The target is a class F sortase from Nocardioidaceae, possibly a single domain of it: MQFPSGATLPVRSASTRPDGSLAVPSDIRAAGWWDGGARVGDPFGSILIAGHVDSAVQGLGPFAELLTVSVEDRVVLESSRLRQDFEIDSLELVPNDSLADRPDLFSAQGSARLVLVTCAGPFVPSAGGYQNLAVVTATPVGRPAPR

The starting design is a 94-residue helical minibinder: QNNLFDELMEDEEMYDFREKVKEEIENSDDPERIIEIFLKYIKAAVKYLKKKGKKDEDIVELALRLLKRAAAYLGDKFDEKLYSKIAKAIVKNV

The two are predicted to dock like this:
């Protein structure tokens, strides 16, 4: 995956744990793609990718850039054979405890789109740390192409 | 599996077909017609992969994944045992 700045990181498949949480890689330099969602080339649904904003061991991660992206910025997803460009159409903050009220982020309906998620401030250690999620939505630009 | 899926998605004619299928589904509110349109796409994808000389077992796995996406679209529970039988039947008969 390539951010608007040109920064890149690997994306790994992530399954849902028994408690319903996404098994995002602990390495903040890698992101997790939800294996229950859409993939590049599917006509419908969310391609959901989550990453860490930071960690105590590694510091600030590449997903921190999501906090500063703008509408019309470009994100690129690549697989072994394919490249797909996306154009950012929204950034929003969602309270952590209200994510269950956002089934649209996980939906298999609607035009295929990229949904990027990371932790966002405020950081309140006594309340479990980050209080929000940053959610970035992006629309495919053109068809999937050979990489 | 990932390479097989990517090869399907890379193909220009299959891309044009998927866009047509997407439009047909978006213009329908009848679940039974939506199922027929998804099945039409899945059969076309299986036919394409067979022409490319892919192994039937790999094609079945991809067909099953596409059925899972269709079930998710319709809000249906994924029944792996049933959908595996359907995927195998599609690959056998295409």
């Amino acid at each position: 995956m390539q951010f608007p700045s040109g920064a890149t990181l690997p994306v790994r498949s992530a399954s849902t744990r028994p408690d319903g949480s996404l098994a995002v890689p602990s390495d903040i330099r890698a992101a997790g793609w939800w294996d229950g969602g859409a993939r590049v080339g599917d006509p419908f649904g969310s391609i959901l990718i989550a990453g860490h904003v930071d960690s105590a061991v590694q510091g600030l991660g590449p997903f921190a850039e999501l906090l500063t992206v703008s509408v019309e910025d470009r994100v690129v997803l690549e697989s072994s054979r394919l490249r797909q460009d996306f154009e950012i159409d929204s950034l929003e903050l969602v309270p952590n405890d209200s994510l269950a009220d956002r089934p649209d982020l996980f939906s298999a309906q609607g035009s295929a789109r990229l949904v990027l998620v990371t932790c966002a401030g405020p950081f309140v250690p006594s309340a479990g740390g980050y209080q929000n999620l940053a959610v970035v939505t992006a629309t495919p630009v053109g068809r999937p192409a050979p990489r | 599996q990932n390479n097989l899926f990517d090869e399907l998605m890379e193909d220009e004619e299959m891309y044009d077909f998927r866009e047509k299928v997407k439009e047909e589904i978006e213009n329908s509110d009848d679940p039974e017609r939506i199922i027929e349109i998804f099945l039409k796409y899945i059969k076309a994808a299986v036919k394409y992969l067979k022409k490319k000389g892919k192994k039937d077992e790999d094609i079945v796995e991809l067909a099953l994944r596409l059925l899972k996406r269709a079930a998710a679209y319709l809000g249906d529970k994924f029944d792996e045992k049933l959908y595996s039988k359907i995927a195998k039947a599609i690959v056998k008969n295409v």

Structures and binding outcomes here are all model predictions, and experiments might show something different.

The binder lies across several target loops. Its N-terminal loop and helix 1 meet the target's Arg39 and Ser79 to Leu82, while the start of helix 2 reaches Arg143. Side chains from helices 2, 3 and 4 gather around the target's Phe44, and the binder's Arg65 and Arg69 pair with the target's Asp42. Each step mutates the incumbent, the best design so far.

## Step 1: positions 5, 9, 18 and 68

One would expect the variant with histidine in place of Phe5, valine in place of Met9, methionine in place of Arg18 and arginine in place of Lys68 to bind more tightly than the starting design. It becomes the incumbent.

In helix 1, His5 keeps phenylalanine's contact with the target's Arg39 and adds a hydrogen bond to the Val40 backbone. Met9 touched only the target's Gly41; compact Val9 also meets Leu82 and Pro144, with a backbone hydrogen bond to Arg143. In helix 2, Met18 rests on the target's Pro43, where arginine only grazed Gly41. Position 68 makes no lasting contact either way. Better nonpolar packing may outweigh the loss of binder Asp6's salt bridge to Arg39, but no mutation earns the credit alone.

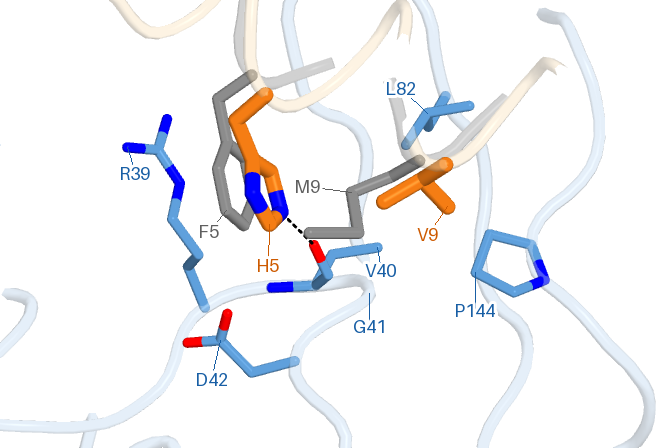
Valine in place of Met9 and histidine in place of Phe5 near target Arg39, Val40, Gly41, Leu82 and Pro144, with old side chains gray, new ones orange and target residues blue. Dashes in these pictures mark polar contacts in a single prediction; the text counts only contacts that most of the models share.

## Step 2: positions 7 and 73

With aspartate in place of Glu7 and asparagine in place of Tyr73, modelled binding drops sharply, and the incumbent stays.

The variant has no reliable pose. Glu7, in helix 1, lay against the target's Arg81. Tyr73, in helix 4, covered the target's Phe44 and Gln109, a surface that asparagine is probably too small to span.

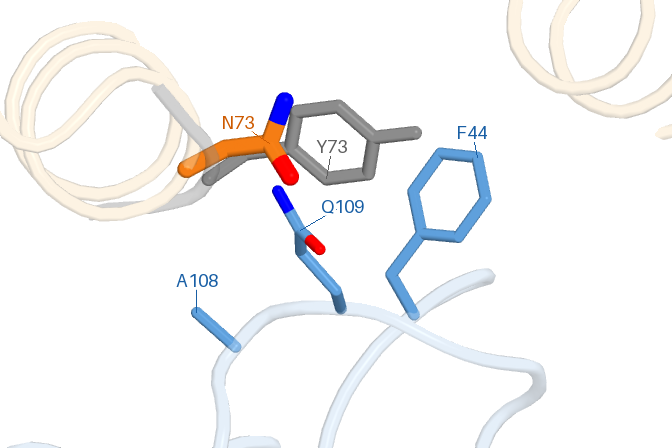
Asparagine in place of Tyr73, overlaid on the incumbent's pose, near target Phe44, Ala108 and Gln109.

## Step 3: positions 5 and 6

The variant with phenylalanine in place of His5 and glutamate in place of Asp6 is predicted to bind far worse and is set aside.

Phe5 gives up the hydrogen bond to the target's Val40 and moves from Arg39 to Gly41, Asp42 and Pro43. Glu6 keeps aspartate's hydrogen bonds along the target's Ser79 to Arg81 and adds a salt bridge to Arg81. Elsewhere, the binder's Asn3, Tyr15 and Lys22 lose contacts. The longer acid may nudge the binder out of position, although the contacts do not clearly explain so large a drop.

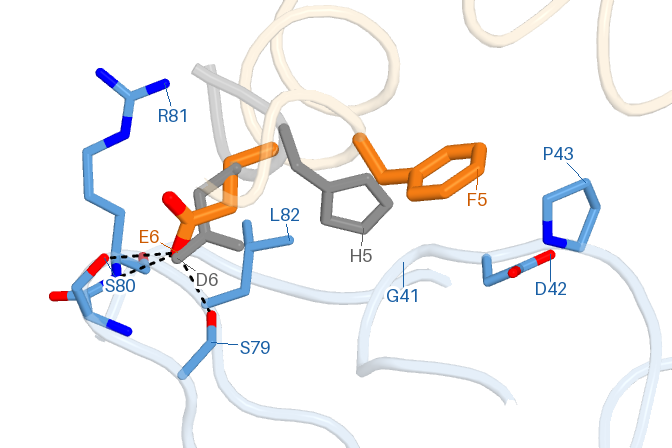
Glutamate in place of Asp6 and phenylalanine in place of His5, near target Gly41 to Pro43 and Ser79 to Leu82.

## Step 4: positions 25 and 72

The mutant with serine in place of Ile25 and tyrosine in place of Ala72 has greatly diminished predicted binding and is dropped.

No dependable pose emerges. Ile25, in helix 2, gave the target's Phe44 a hydrophobic partner, a role ill suited to small, polar serine. Ala72, in helix 4, only brushed the target's Ala108, and tyrosine might crowd that spot.

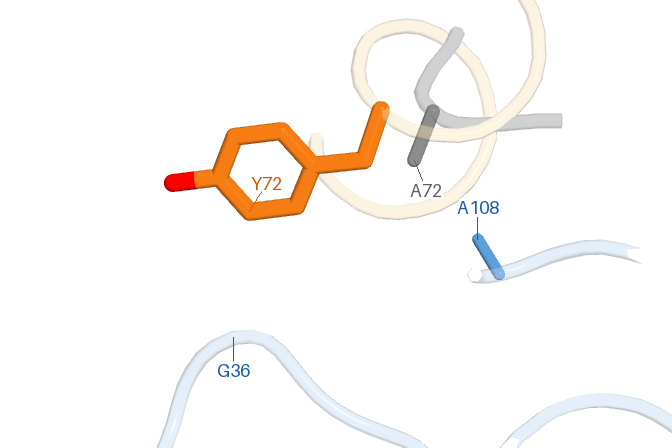
Tyrosine in place of Ala72, near target Gly36 and Ala108.

## Step 5: positions 2, 3, 69 and 72

This binder has glutamine in place of both Asn2 and Asn3, tyrosine in place of Arg69 and leucine in place of Ala72. It is computed to bind far more weakly, so the incumbent stands.

Its placement is uncertain. The loop asparagines hydrogen-bonded to the target's Arg39 and Ser80. Arg69, in helix 4, paired with the target's Asp42 and bonded to the backbone of Gly36, Gly37 and Phe44. Tyrosine has neither the charge nor the hydrogen-bond donors for that network, making it a plausible culprit.

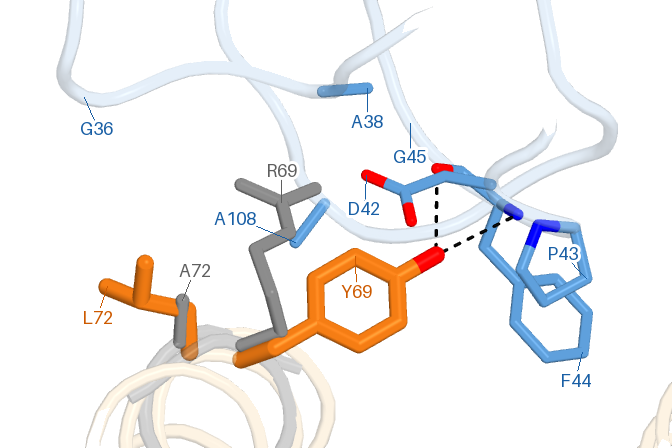
Tyrosine in place of Arg69 and leucine in place of Ala72, near target Gly36, Asp42, Phe44 and Ala108.

## Step 6: positions 9, 10, 12 and 73

Introduced together, asparagine in place of Val9, glutamine in place of Glu10, lysine in place of Glu12 and tryptophan in place of Tyr73 severely impair predicted binding. None is kept.

With no trustworthy pose, several causes remain possible. Asn9 brings polarity toward the target's Leu82 and Pro144, Gln10 cannot form glutamate's salt bridge to Arg81, and Lys12 sets a positive charge near Arg143. Trp73 may also be too broad for tyrosine's seat on the target's Phe44.

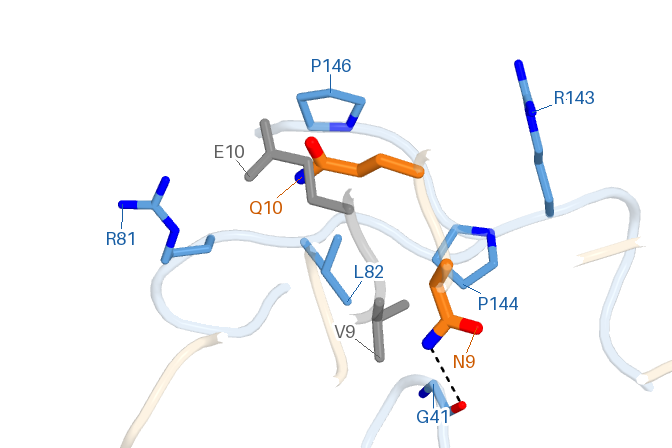
Asparagine in place of Val9 and glutamine in place of Glu10, near target Arg81, Leu82, Arg143 and Pro144.

## Step 7: positions 29 and 32

With serine in place of Asp29 and lysine in place of Glu32, one would expect tighter binding. Both pass into the new incumbent.

Position 29 lies in a loop and position 32 in helix 3. Neither touches the target consistently, before or after, so the contacts do not explain the gain.

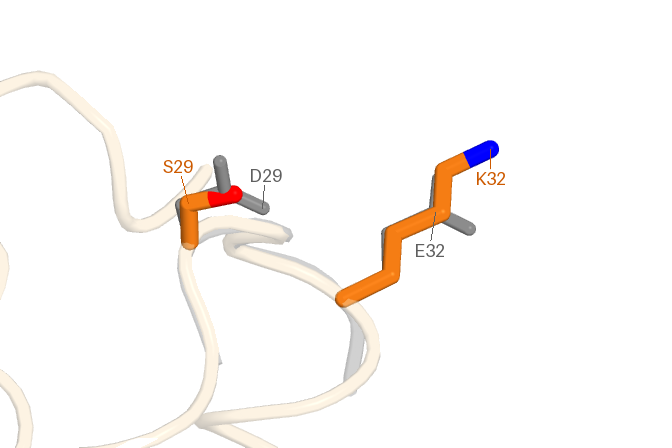
Serine in place of Asp29 and lysine in place of Glu32, with no target residue near enough to draw.

## Step 8: positions 25 and 69

Trying alanine in place of Ile25 and threonine in place of Arg69 makes binding fall steeply, per the model. The incumbent remains.

The binder finds no convincing pose. Alanine offers the target's Phe44 less hydrophobic surface, and short, neutral threonine is unlikely to reach Asp42 or the surrounding backbone. Either loss could suffice.

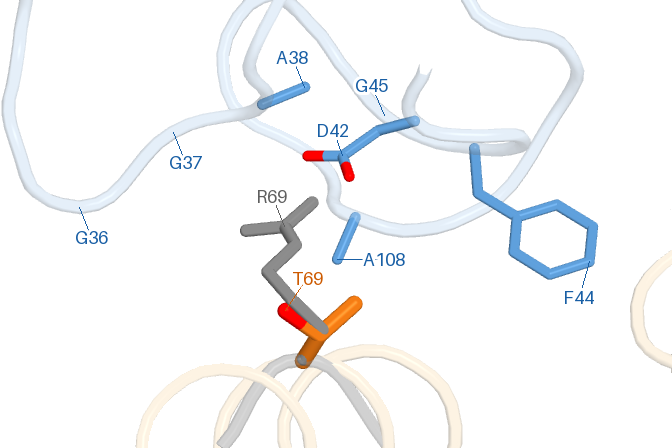
Threonine in place of Arg69, near target Gly36, Gly37, Ala38, Asp42 and Phe44.

## Step 9: positions 18 and 72

Predicted binding is judged far worse for the variant with glutamate in place of Met18 and proline in place of Ala72, which goes no further.

Its pose is unresolved. Glutamate puts a charge where methionine met the target's nonpolar Pro43, near acidic Asp42. Proline, lacking a backbone hydrogen-bond donor, could also distort helix 4 between the binder's Arg69 and Tyr73.

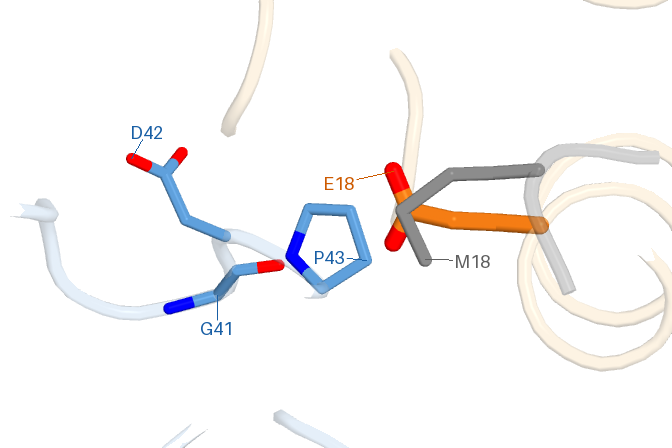
Glutamate in place of Met18, near target Gly41, Asp42 and Pro43.

## Step 10: positions 9 and 26

The mutant with leucine in place of Val9 and methionine in place of Glu26 has diminished modelled binding and is not retained.

Leu9 still meets the target's Gly41 and Leu82 but loses Pro144, and the neighbouring binder Glu10 slips off Pro146. In helix 2, Met26 lies against the target's Phe44 as glutamate did. Valine's shape may fit better, though the mutations are not tested separately.

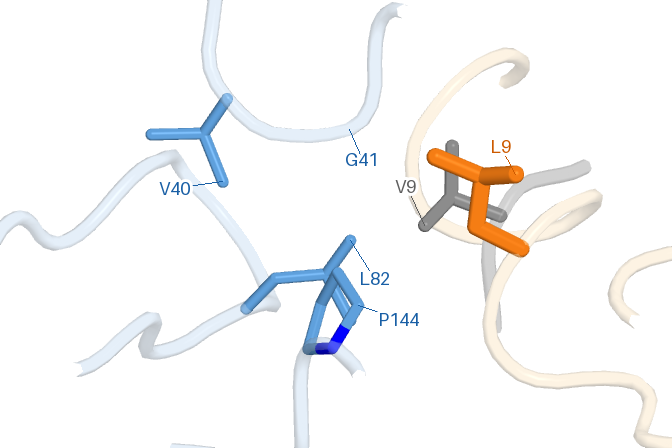
Leucine in place of Val9, near target Val40, Gly41, Leu82 and Pro144.

## Step 11: positions 3 and 73

Evaluated with glycine in place of Asn3 and aspartate in place of Tyr73, the binder is predicted to hold far more weakly. The incumbent is unchanged.

The model cannot place it with confidence. Glycine removes the side chain at the contact with the target's Ser80, and aspartate replaces an aromatic partner of Phe44 with a small charged group. Every variant altering Tyr73 has fared badly, though always alongside other mutations.

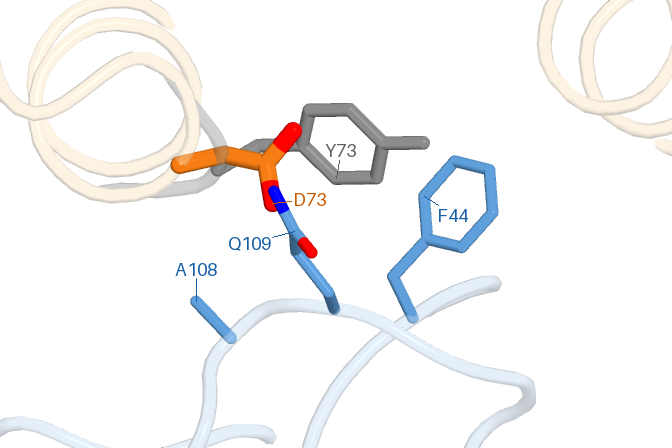
Aspartate in place of Tyr73, overlaid on the incumbent's pose, near target Phe44, Ala108 and Gln109.

## Step 12: positions 22 and 26

When introduced, tyrosine in place of Lys22 and tryptophan in place of Glu26 greatly impair computed binding. Both are discarded.

No settled pose results. Lys22, in helix 2, ran along the target's Pro43 and Phe44 and hydrogen-bonded to Ser111, while Glu26 flanked Phe44. Bulky rings on successive helical turns may overfill the space these flexible chains occupied.

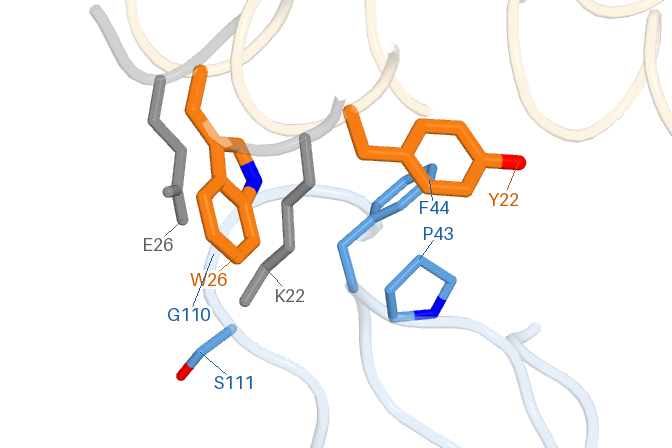
Tyrosine in place of Lys22 and tryptophan in place of Glu26, near target Pro43, Phe44 and Ser111.

## Step 13: positions 3, 6, 22 and 69

One would expect much weaker binding with glutamine in place of Asn3, glutamate in place of Asp6, isoleucine in place of Lys22 and lysine in place of Arg69. The incumbent holds.

The pose is again unreliable. Gln3 and Glu6 lengthen side chains facing the target's Ser80 loop, and Ile22 has no polar tip for Ser111. Lys69 keeps the charge but lacks arginine's broad guanidinium group. Even conservative mutations may upset hydrogen bonds that depend on reach and geometry.

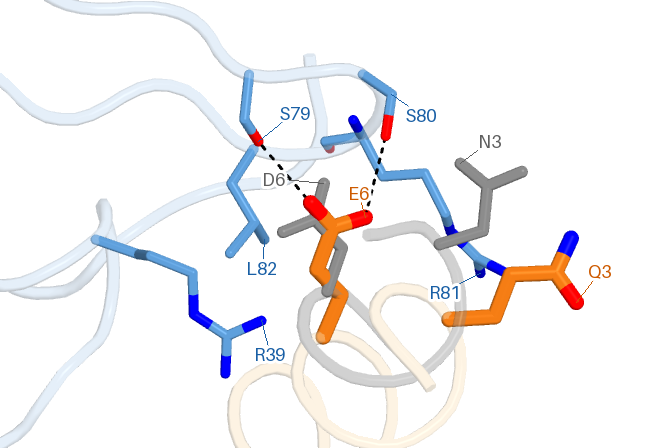
Glutamate in place of Asp6 and glutamine in place of Asn3, near target Arg39 and Ser79 to Leu82.

## Step 14: positions 3 and 12

With aspartate in place of both Asn3 and Glu12, binding rises, per the model. This variant takes over as the incumbent.

Asp3 keeps the hydrogen bond to the target's Ser80 and gains a salt bridge to Arg39, although binder Asn2 loses its bond to that arginine. At the start of helix 2, Asp12 pairs with the target's Arg143, which glutamate had only skimmed since step 1. Short acids appear to suit these arginines, but their separate contributions are unknown.

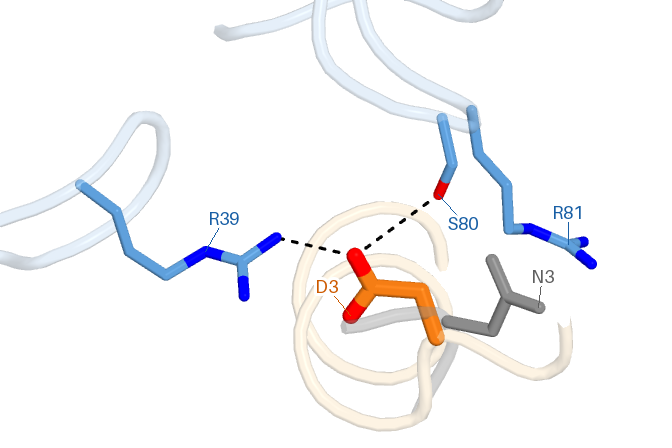
Aspartate in place of Asn3, near target Arg39, Ser80 and Arg81.

## Step 15: positions 10 and 26

The variant with asparagine in place of Glu10 and arginine in place of Glu26 is judged worse in predicted binding and is left behind.

Asn10 trades the salt bridge to the target's Arg81 for a hydrogen bond to its backbone, and loses the backbone bond to Arg143. Arg26 still lies against Phe44. The binder's Asp3 and Lys22 also lose their links to Arg39 and Ser111. Weaker charge pairing is a reasonable, unproven explanation.

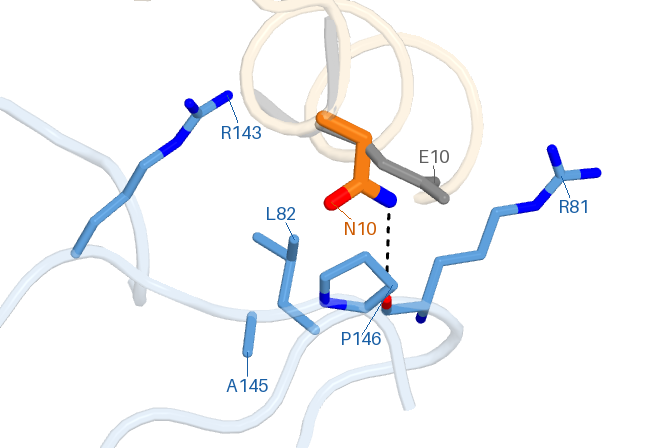
Asparagine in place of Glu10, near target Arg81, Leu82, Arg143 and Pro146.

## Step 16: positions 22 and 72

The mutant with arginine in place of Lys22 and lysine in place of Ala72 has sharply diminished predicted binding, and the incumbent stays.

Arg22 still touches the target's Pro43 and Phe44 but loses Ser111, while Lys72 finds no lasting partner. The salt bridge from binder Asp3 to Arg39 also disappears. Lysine may fit position 22 better, but these changes only partly account for the size of the drop.

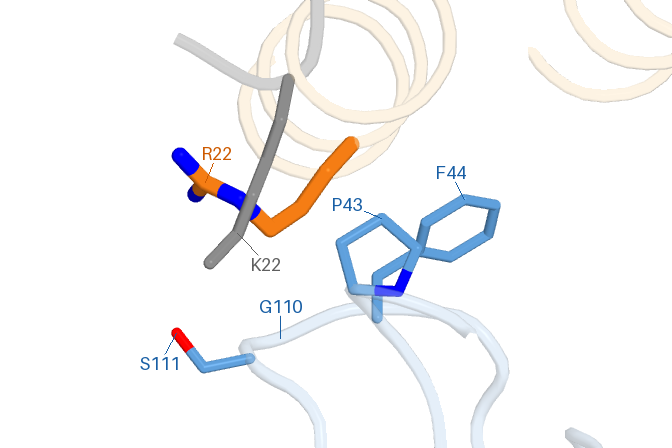
Arginine in place of Lys22, near target Pro43, Phe44 and Ser111.

## Step 17: positions 5 and 72

Evaluated with phenylalanine in place of His5 and leucine in place of Ala72, this binder is computed to bind about as strongly as the incumbent, which is retained.

Phe5 keeps the contacts with the target's Arg39 and Asp42 and adds Gly41, but loses the Val40 hydrogen bond; binder Asp3 also loses its salt bridge. Leu72 merely grazes the target's Gly36 and Ala108. Both mutations seem tolerable here, which points suspicion toward Glu6 in step 3 and the other mutations in step 5.

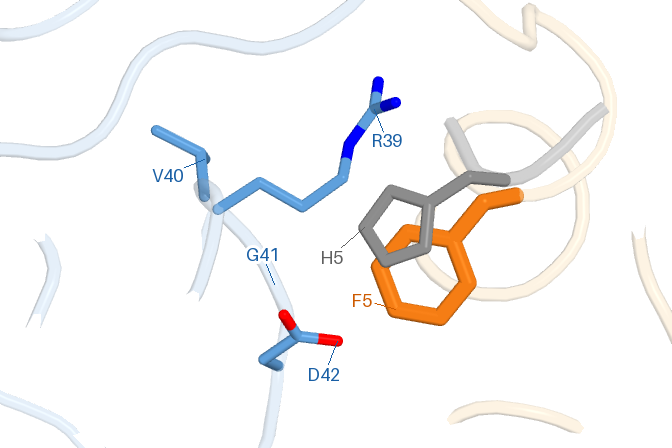
Phenylalanine in place of His5, near target Arg39, Val40, Gly41 and Asp42.

## What the predictions favor

The best design comes from step 14 and also carries the mutations of steps 1 and 7: QNDLHDELVEDDEMYDFMEKVKEEIENSSDPKRIIEIFLKYIKAAVKYLKKKGKKDEDIVELALRLLRRAAAYLGDKFDEKLYSKIAKAIVKNV

It is predicted to bind far better than the starting design, with a confidently modelled interface.

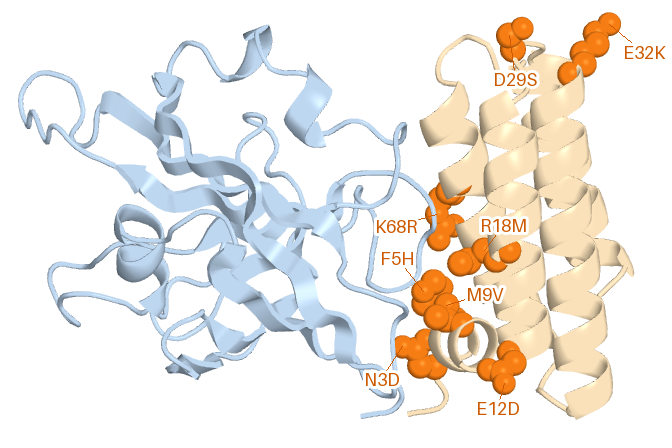
The final complex, with the target pale blue, the binder pale orange and side chains that differ from the start as orange spheres.

The predictions favor acids facing the target's arginines: binder Asp3 and Asp6 at Arg39 and the Ser80 loop, Glu10 at Arg81, and Asp12 at Arg143. Nonpolar packing comes from compact Val9 against the target's Leu82 and Pro144, Tyr15 against Pro144, and Met18 against Pro43. The target's Phe44 is best surrounded by the binder's Ile25, Phe38, Tyr73, Glu26 and Lys22, with the lysine also bonding to Ser111. The target's Asp42 takes binder Arg65 and Arg69, the latter also bonding to nearby backbone. Position 5 accepts histidine or phenylalanine, and position 72 alanine or leucine.

Since every step combines mutations, the cautions are inferences. The predictions argue against replacing binder Arg69, Tyr73 or Lys22, shrinking Ile25, lengthening Asp6, neutralizing Glu10, putting a larger or polar side chain at position 9, or crowding the target's Phe44 with extra rings.